The surface this nanobody covers on Limosilactobacillus acylphosphatase spans helices, nearby loops and a strand near the end of the chain. It offers a mix of greasy side chains, charged groups and exposed backbone. Every structure described here, and every rise, fall or tie in binding, is a computational estimate rather than a measurement.

The target: MVNVQLTITGHVQGVGFRWGTLKLAQELGITGFVRNQADGTVYVEAQGSDKVVAAFIRRLAAGPTPYAIVDRIRQTAAPLADYDDRFTVRP

The starting nanobody: QVQLVESGGALVQPGGSLRLSCAASGFTGSIGAMRWYRQAPGKEREWVAYIVAVIDSTSYEDSVKGRFTISRDDARNTVYLQMNSLKPEDTAVYYCAKNDLVDFYSTGYSWGQGTQVTVSS

A model of the two together, with the target as the first chain:
Amino acid sequence: MVNVQLTITGHVQGVGFRWGTLKLAQELGITGFVRNQADGTVYVEAQGSDKVVAAFIRRLAAGPTPYAIVDRIRQTAAPLADYDDRFTVRP
Amino acid sequence: QVQLVESGGALVQPGGSLRLSCAASGFTGSIGAMRWYRQAPGKEREWVAYIVAVIDSTSYEDSVKGRFTISRDDARNTVYLQMNSLKPEDTAVYYCAKNDLVDFYSTGYSWGQGTQVTVSS
Repeated sequence: MVNVQLTITGHVQGVGFRWGTLKLAQELGITGFVRNQADGTVYVEAQGSDKVVAAFIRRLAAGPTPYAIVDRIRQTAAPLADYDDRFTVRP
Repeated sequence: QVQLVESGGALVQPGGSLRLSCAASGFTGSIGAMRWYRQAPGKEREWVAYIVAVIDSTSYEDSVKGRFTISRDDARNTVYLQMNSLKPEDTAVYYCAKNDLVDFYSTGYSWGQGTQVTVSS
């Protein structure tokens, strides 16, 4: 089990990115959350096995929706957290 | 609405084998991510194994690794737990769970009713 904090830069707000991320988390069994940030980036916390988290990041980098363009993902390791076995979309 | 039905629980002797099934319905697309949990009397529910269909990935809790195998049958929307070399400490109610979209903003688990596995002489 690993937990990562992701800051996603690109054309990522107003393009359904958060809902694409929710769908991807459901498919992979990822817990955590996604939100928009005031600087135009998207922030994600994602927790799961090493293999599943790697797949999640790879799929995010490719764009979880057709209109999203991901320029960069900054990844930081984080301590394991309790997300109540959920992945959520936050405002 | 996602529904999960476990079956295959039985009384078996130590060293025996058993195969559990979890039939899933009430959704479209692939099974996604599915898990087995177990709960022994007086203990908290603990994770046993999971399978992620889209990347064909499996993972196991340490105490069952090498003895239990999770697998799937996509045509029947069913996952299995093959349990070999069973021990008395494997005695529990076994539950399957599926990651599900529980509302517009979040995921959560849909749970089955459980099936009893008893390992005793």

The binder's CDR1 and CDR2 loops face the target around Leu28, Gly29 and Val52, while CDR3 runs past target Trp19, Leu22 and Gln26 and along the strand from Arg86 to Val89. Each design mutates the running best, initially the starting nanobody.

The first design puts serine in place of Gly32, which grazes target Glu27, and glycine in place of Tyr105, which rests against target Trp19 and Val89 and pairs backbones with the latter. Predicted binding moves sharply downward. No reliable pose emerges. Losing the tyrosine ring is a plausible cause, though the serine may share the blame.

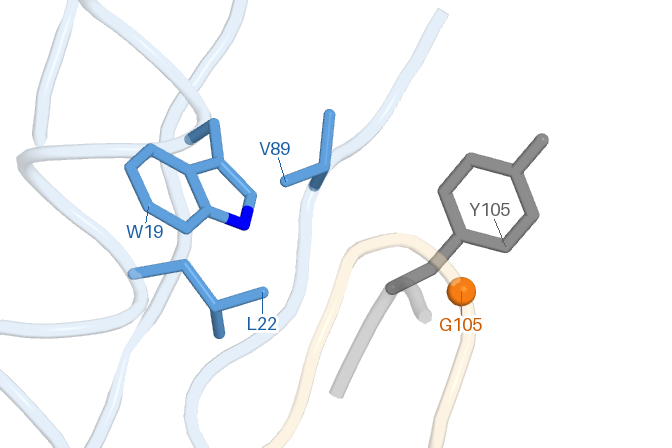
Glycine in place of Tyr105 near target Trp19, Leu22 and Val89, with the old side chain gray, the new residue orange and the target blue. In every panel, a dashed line is a polar contact in that particular model; a bond that most other predictions lack is treated as absent in the text.

Next comes aspartate in place of Val54, a CDR2 residue that brushes target Glu27, Leu28 and Arg59. This yields a looser predicted binder, with no dependable pose. A carboxylate probably sits poorly beside greasy Leu28 and acidic Glu27, even with an arginine nearby.

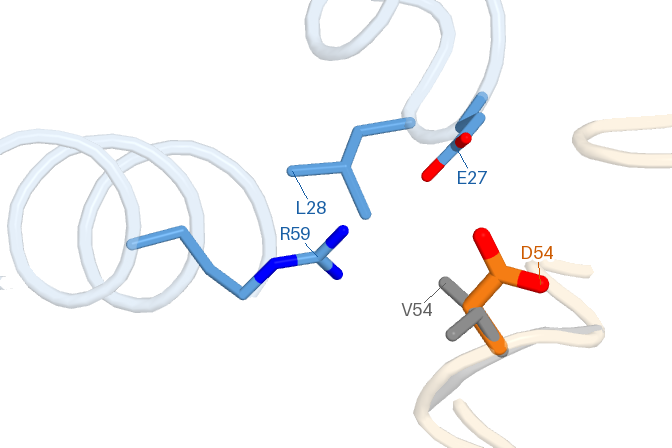
Aspartate in place of Val54, with target Glu27, Leu28 and Arg59.

Further along CDR2, tyrosine goes in place of Ser57, which touches target Lys51. This mutant should bind more avidly, and it becomes the running best. The ring spreads across target Ser49, Lys51 and Val52, likely covering surface that serine cannot reach. Binder Tyr50 also shifts its hydrogen bond from Ser49 to the target's Leu28 backbone.

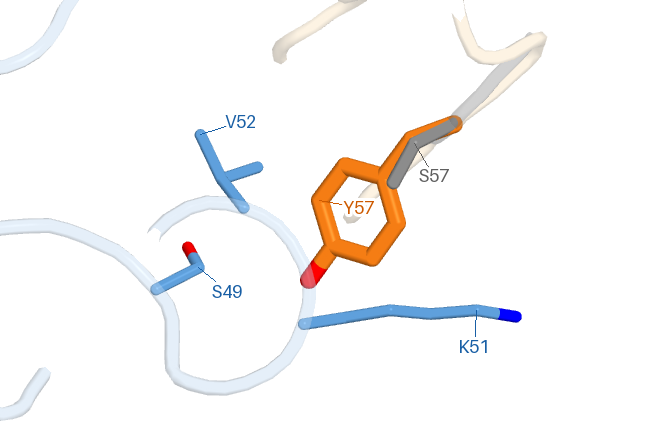
Tyrosine in place of Ser57, with target Ser49, Lys51 and Val52.

Another design has serine in place of Arg35, which skims target Gly29, and tyrosine in place of Thr107, which nestles against target Gln26 and Phe87 and hydrogen-bonds to Arg86 and Phe87. For predicted binding, the pair is very harmful. The model cannot place the nanobody with confidence. Tyrosine may be too bulky beside the strand, but losing the arginine could matter too.

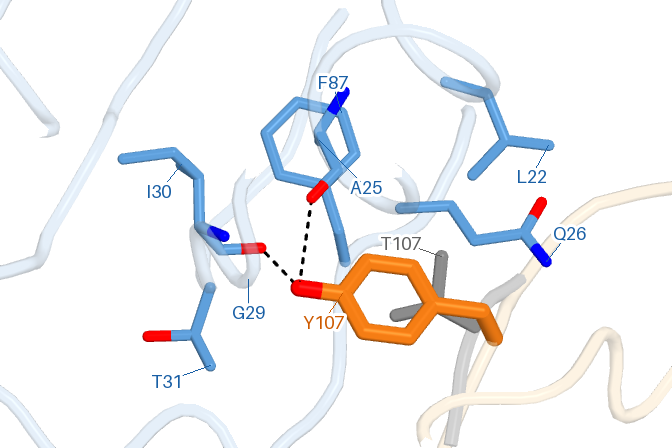
Tyrosine in place of Thr107, with target residues including Leu22, Gln26 and Phe87.

In CDR3, alanine goes in place of Asp100, which just reaches target Gln26, and arginine in place of Tyr109, which lies against target Asp85. Per the model, binding moves neither clearly up nor down, so the running best stays. Alanine remains marginal, while arginine forms a salt bridge with Asp85. That attraction may only repay the cost of pulling water away from the charges.

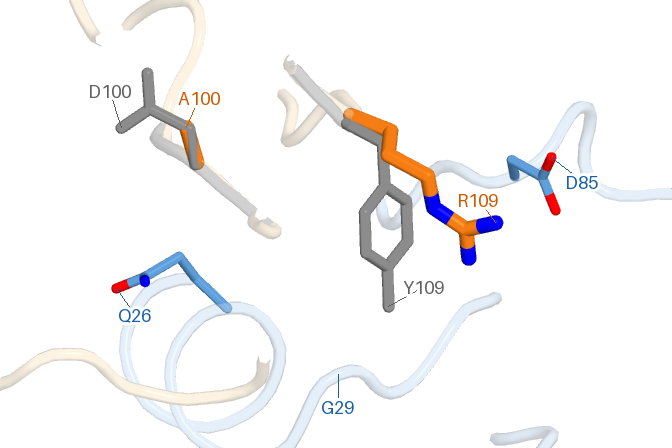
Arginine in place of Tyr109 and alanine in place of Asp100, with target Gln26, Gly29 and Asp85.

Now leucine goes in place of Val54, currently against target Glu27, and glycine in place of Thr107, between target Gln26 and the strand. Together they yield a much tighter predicted binder, and both are carried forward. Leucine meets target Leu28 and Arg59. Glycine keeps the backbone bond to target Phe87, and binder Gly108 takes over from Asn99 in making a backbone bond to Gln26. Better hydrophobic coverage and a less crowded CDR3 could each contribute.

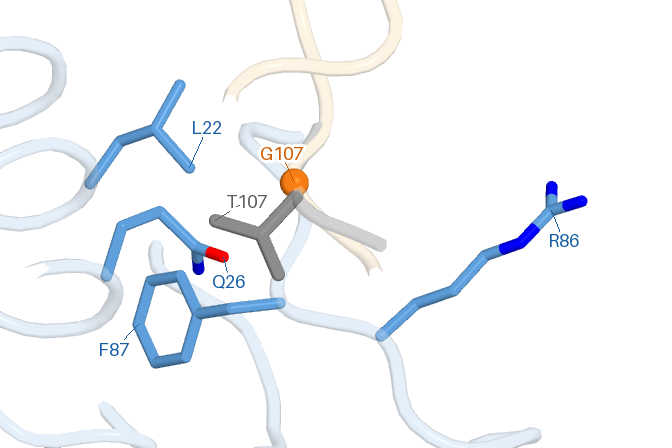
Glycine in place of Thr107, with target Leu22, Gln26, Arg86 and Phe87.

The following design has isoleucine in place of Leu101, which leans on target Leu22. It should bind less avidly than the running best. Isoleucine reaches target Trp19, Leu22 and Gln26, but binder Tyr105 loses Trp19 and binder Ser106 loses target Thr88. Branching closer to the backbone may nudge the rest of the loop out of position.

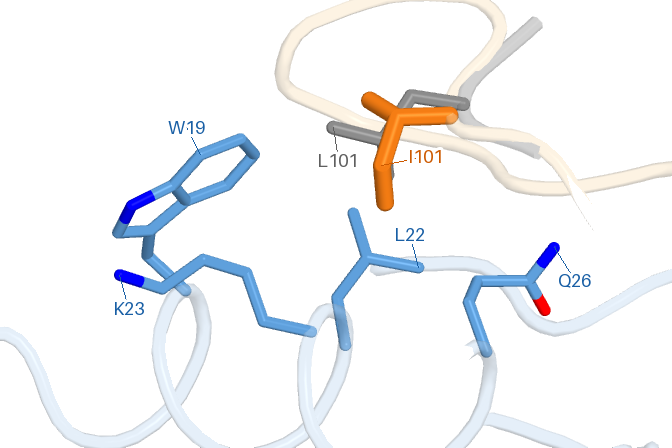
Isoleucine in place of Leu101, with target Trp19, Leu22, Lys23 and Gln26.

Serine in place of Leu101 comes with histidine in place of Tyr109, changing the partners of target Leu22 and Asp85. The computed effect on binding is severely harmful. With no trustworthy pose, the reason is a guess: a small polar serine would leave Leu22 without its hydrophobic cover, and the histidine's share is unknown.

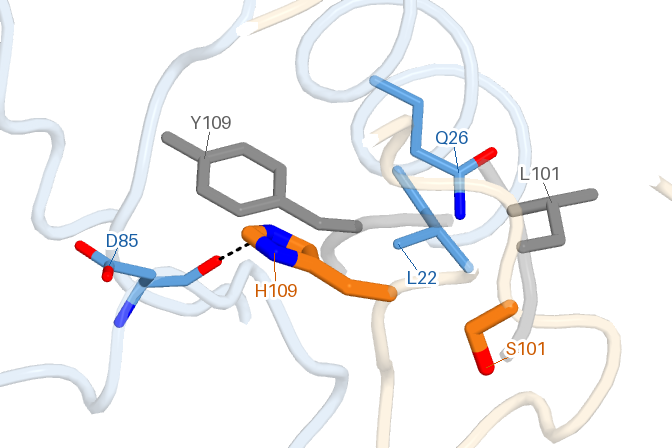
Serine in place of Leu101 and histidine in place of Tyr109, with target Leu22, Gln26 and Asp85.

Along the strand, phenylalanine goes in place of Ser106, which touches target Thr88, and alanine in place of Gly107, the backbone partner of target Phe87. Modelled binding drops steeply. Phenylalanine contacts target Arg86 and Thr88, while alanine keeps the backbone pairing and presses on target Gln26, whose bond returns from binder Gly108 to Asn99. The extra bulk at either position may change how the loop seats.

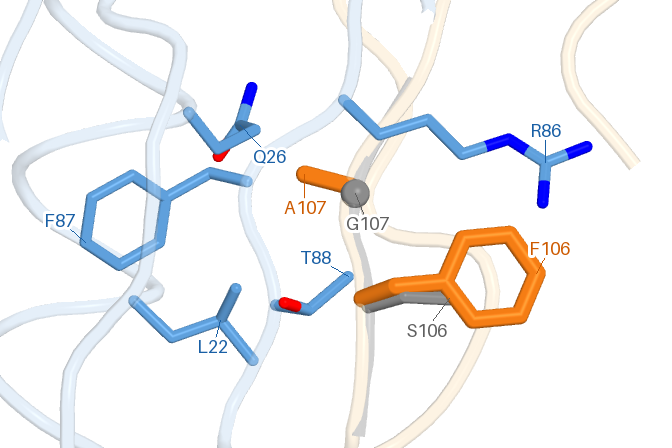
Alanine in place of Gly107 and phenylalanine in place of Ser106, near target Gln26, Arg86, Phe87 and Thr88.

An aromatic pair follows: phenylalanine in place of Tyr57, over target Ser49, Lys51 and Val52, and tryptophan in place of Phe104, which touches target Trp19 and bonds to it through its backbone. The predicted binder is about equivalent to the running best, and neither mutation is kept. Both new rings retain their packing partners, although the hydrogen bond to Trp19 goes. The Tyr57 hydroxyl seems dispensable.

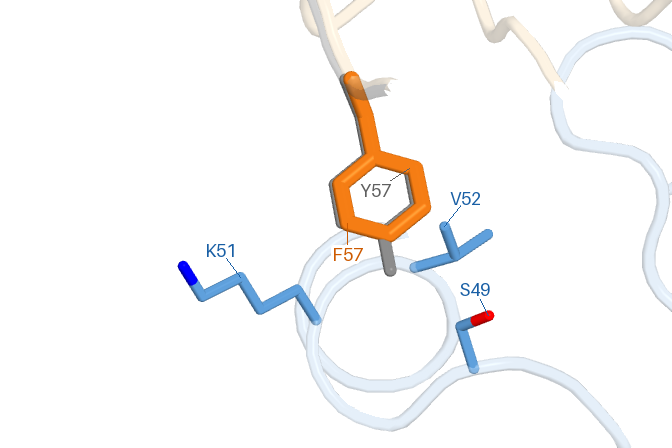
Phenylalanine in place of Tyr57, with target Ser49, Lys51 and Val52.

Over the same patch, alanine goes in place of Tyr57, joined by serine in place of Asn99, which contacts and hydrogen-bonds to target Gln26. This mutant should bind far less avidly. Serine still touches Gln26 and bonds to its backbone, but alanine makes no lasting contact, so the missing ring is the likelier cause.

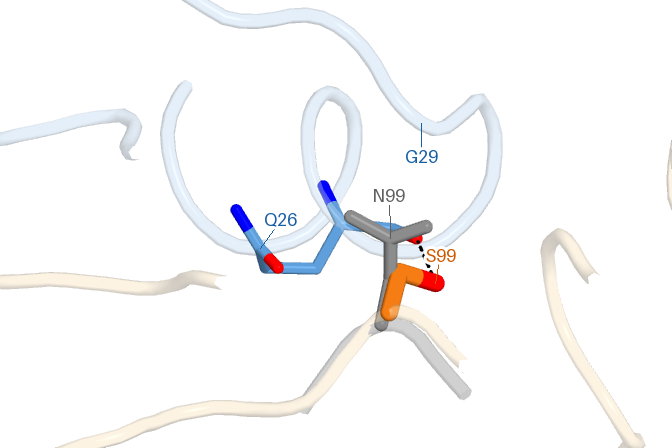
Serine in place of Asn99, with target Gln26 and Gly29.

The next design puts tryptophan in place of Tyr105, beside target Trp19 and Val89, and glutamine in place of Gly108, whose backbone bonds to target Gln26. In the model, this is highly damaging to binding. No convincing pose is found. Either larger residue might crowd CDR3 away from the strand.

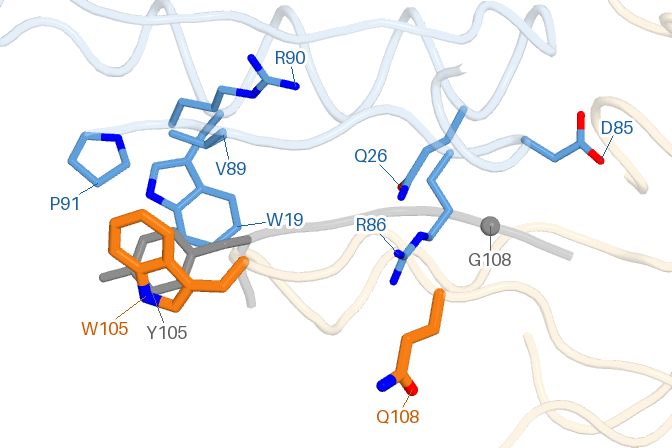
Tryptophan in place of Tyr105 and glutamine in place of Gly108, near target Trp19, Gln26, Arg86 and Val89.

In the other loops, tyrosine goes in place of Gly32, at the fringe of target Glu27, and tryptophan in place of Tyr50, which bonds to the target's Leu28 backbone and touches its Val52. Predicted binding falls far below the running best, and the pose is uncertain. Tryptophan lacks the tyrosine hydroxyl, and either new ring may be too large.

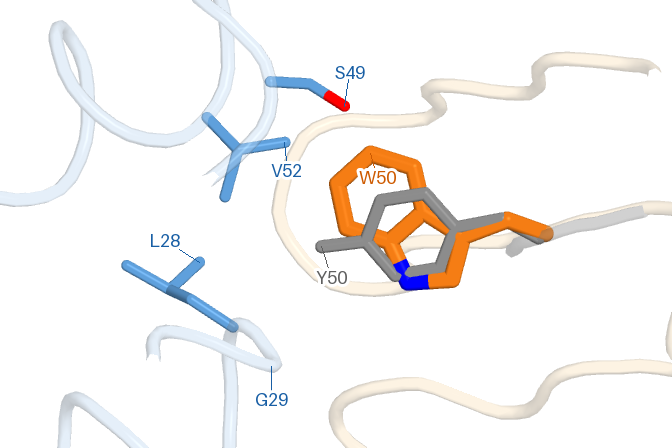
Tryptophan in place of Tyr50, overlaid on the earlier pose, with target Leu28, Gly29, Ser49 and Val52.

Aspartate in place of Leu54, which covers target Leu28 and Arg59, is paired with methionine in place of Phe104, beside target Trp19. They yield a much looser predicted binder. Methionine only skims target Trp19, Leu22 and Val89, while aspartate sits close to target Glu27. Repulsion between these acids would fit the earlier result for aspartate alone.

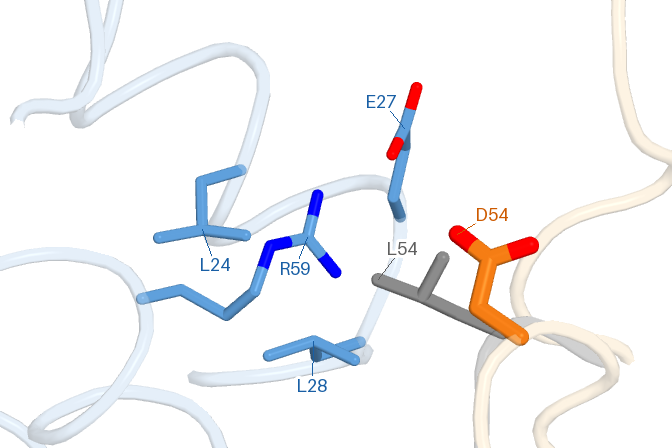
Aspartate in place of Leu54, with target Leu24, Glu27, Leu28 and Arg59.

Another pairing puts threonine in place of Asp100, lightly touching target Gln26, and glutamate in place of Phe104, against target Trp19. This mutant should bind more avidly, and it becomes the running best. Threonine only grazes Gln26, glutamate scarcely meets target Trp19 and Leu22, and binder Asn99 gains contact with target Gly29. These contacts do not explain the gain, and neither mutation can be credited alone.

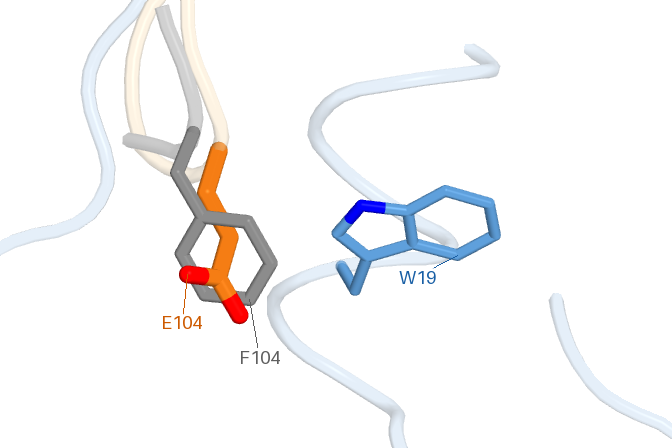
Glutamate in place of Phe104, with target Trp19.

Back in CDR2, serine goes in place of Tyr57, which spans target Ser49, Lys51 and Val52. For computed binding, this is very harmful. Serine makes only glancing contact with Lys51, supporting the idea that this patch needs a ring's broad surface.

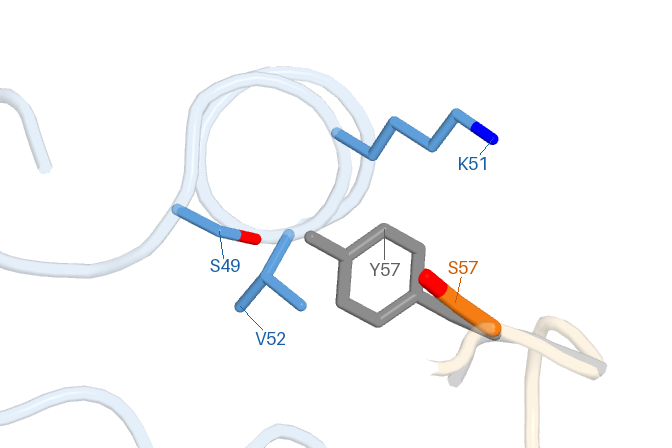
Serine in place of Tyr57, with target Ser49, Lys51 and Val52.

The best design overall carries Leu54, Tyr57, Thr100, Glu104 and Gly107. It is predicted to bind far better than the start, with a confidently modelled interface.

Its sequence: QVQLVESGGALVQPGGSLRLSCAASGFTGSIGAMRWYRQAPGKEREWVAYIVALIDYTSYEDSVKGRFTISRDDARNTVYLQMNSLKPEDTAVYYCAKNTLVDEYSGGYSWGQGTQVTVSS

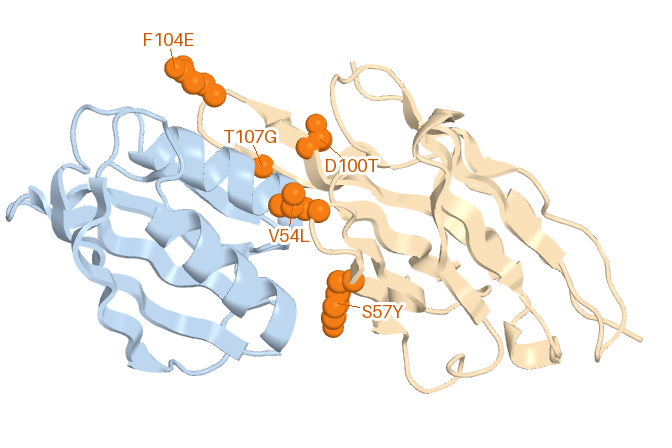
The final complex, with the target pale blue, the binder pale orange and side chains that differ from the start as orange spheres.

Against this target, the predictions favor a CDR2 that covers the helices with sizeable nonpolar surfaces. The clearest preference is an aromatic ring at binder position 57, over target Lys51 and Val52. Leucine appears to suit position 54, beside target Leu28, whereas aspartate there is disfavored. Binder Tyr50, Val52 and Ile55 complete this patch.

In CDR3, they favor leucine over isoleucine at 101, against target Leu22, and a backbone that pairs with target Val89 and Phe87 through binder Tyr105 and Gly107. Small residues seem best from 106 to 108, and added bulk there is worth avoiding, though that evidence comes from paired mutations. Positions 100 and 104 look more forgiving, and a salt bridge from 109 brings no evident predicted gain.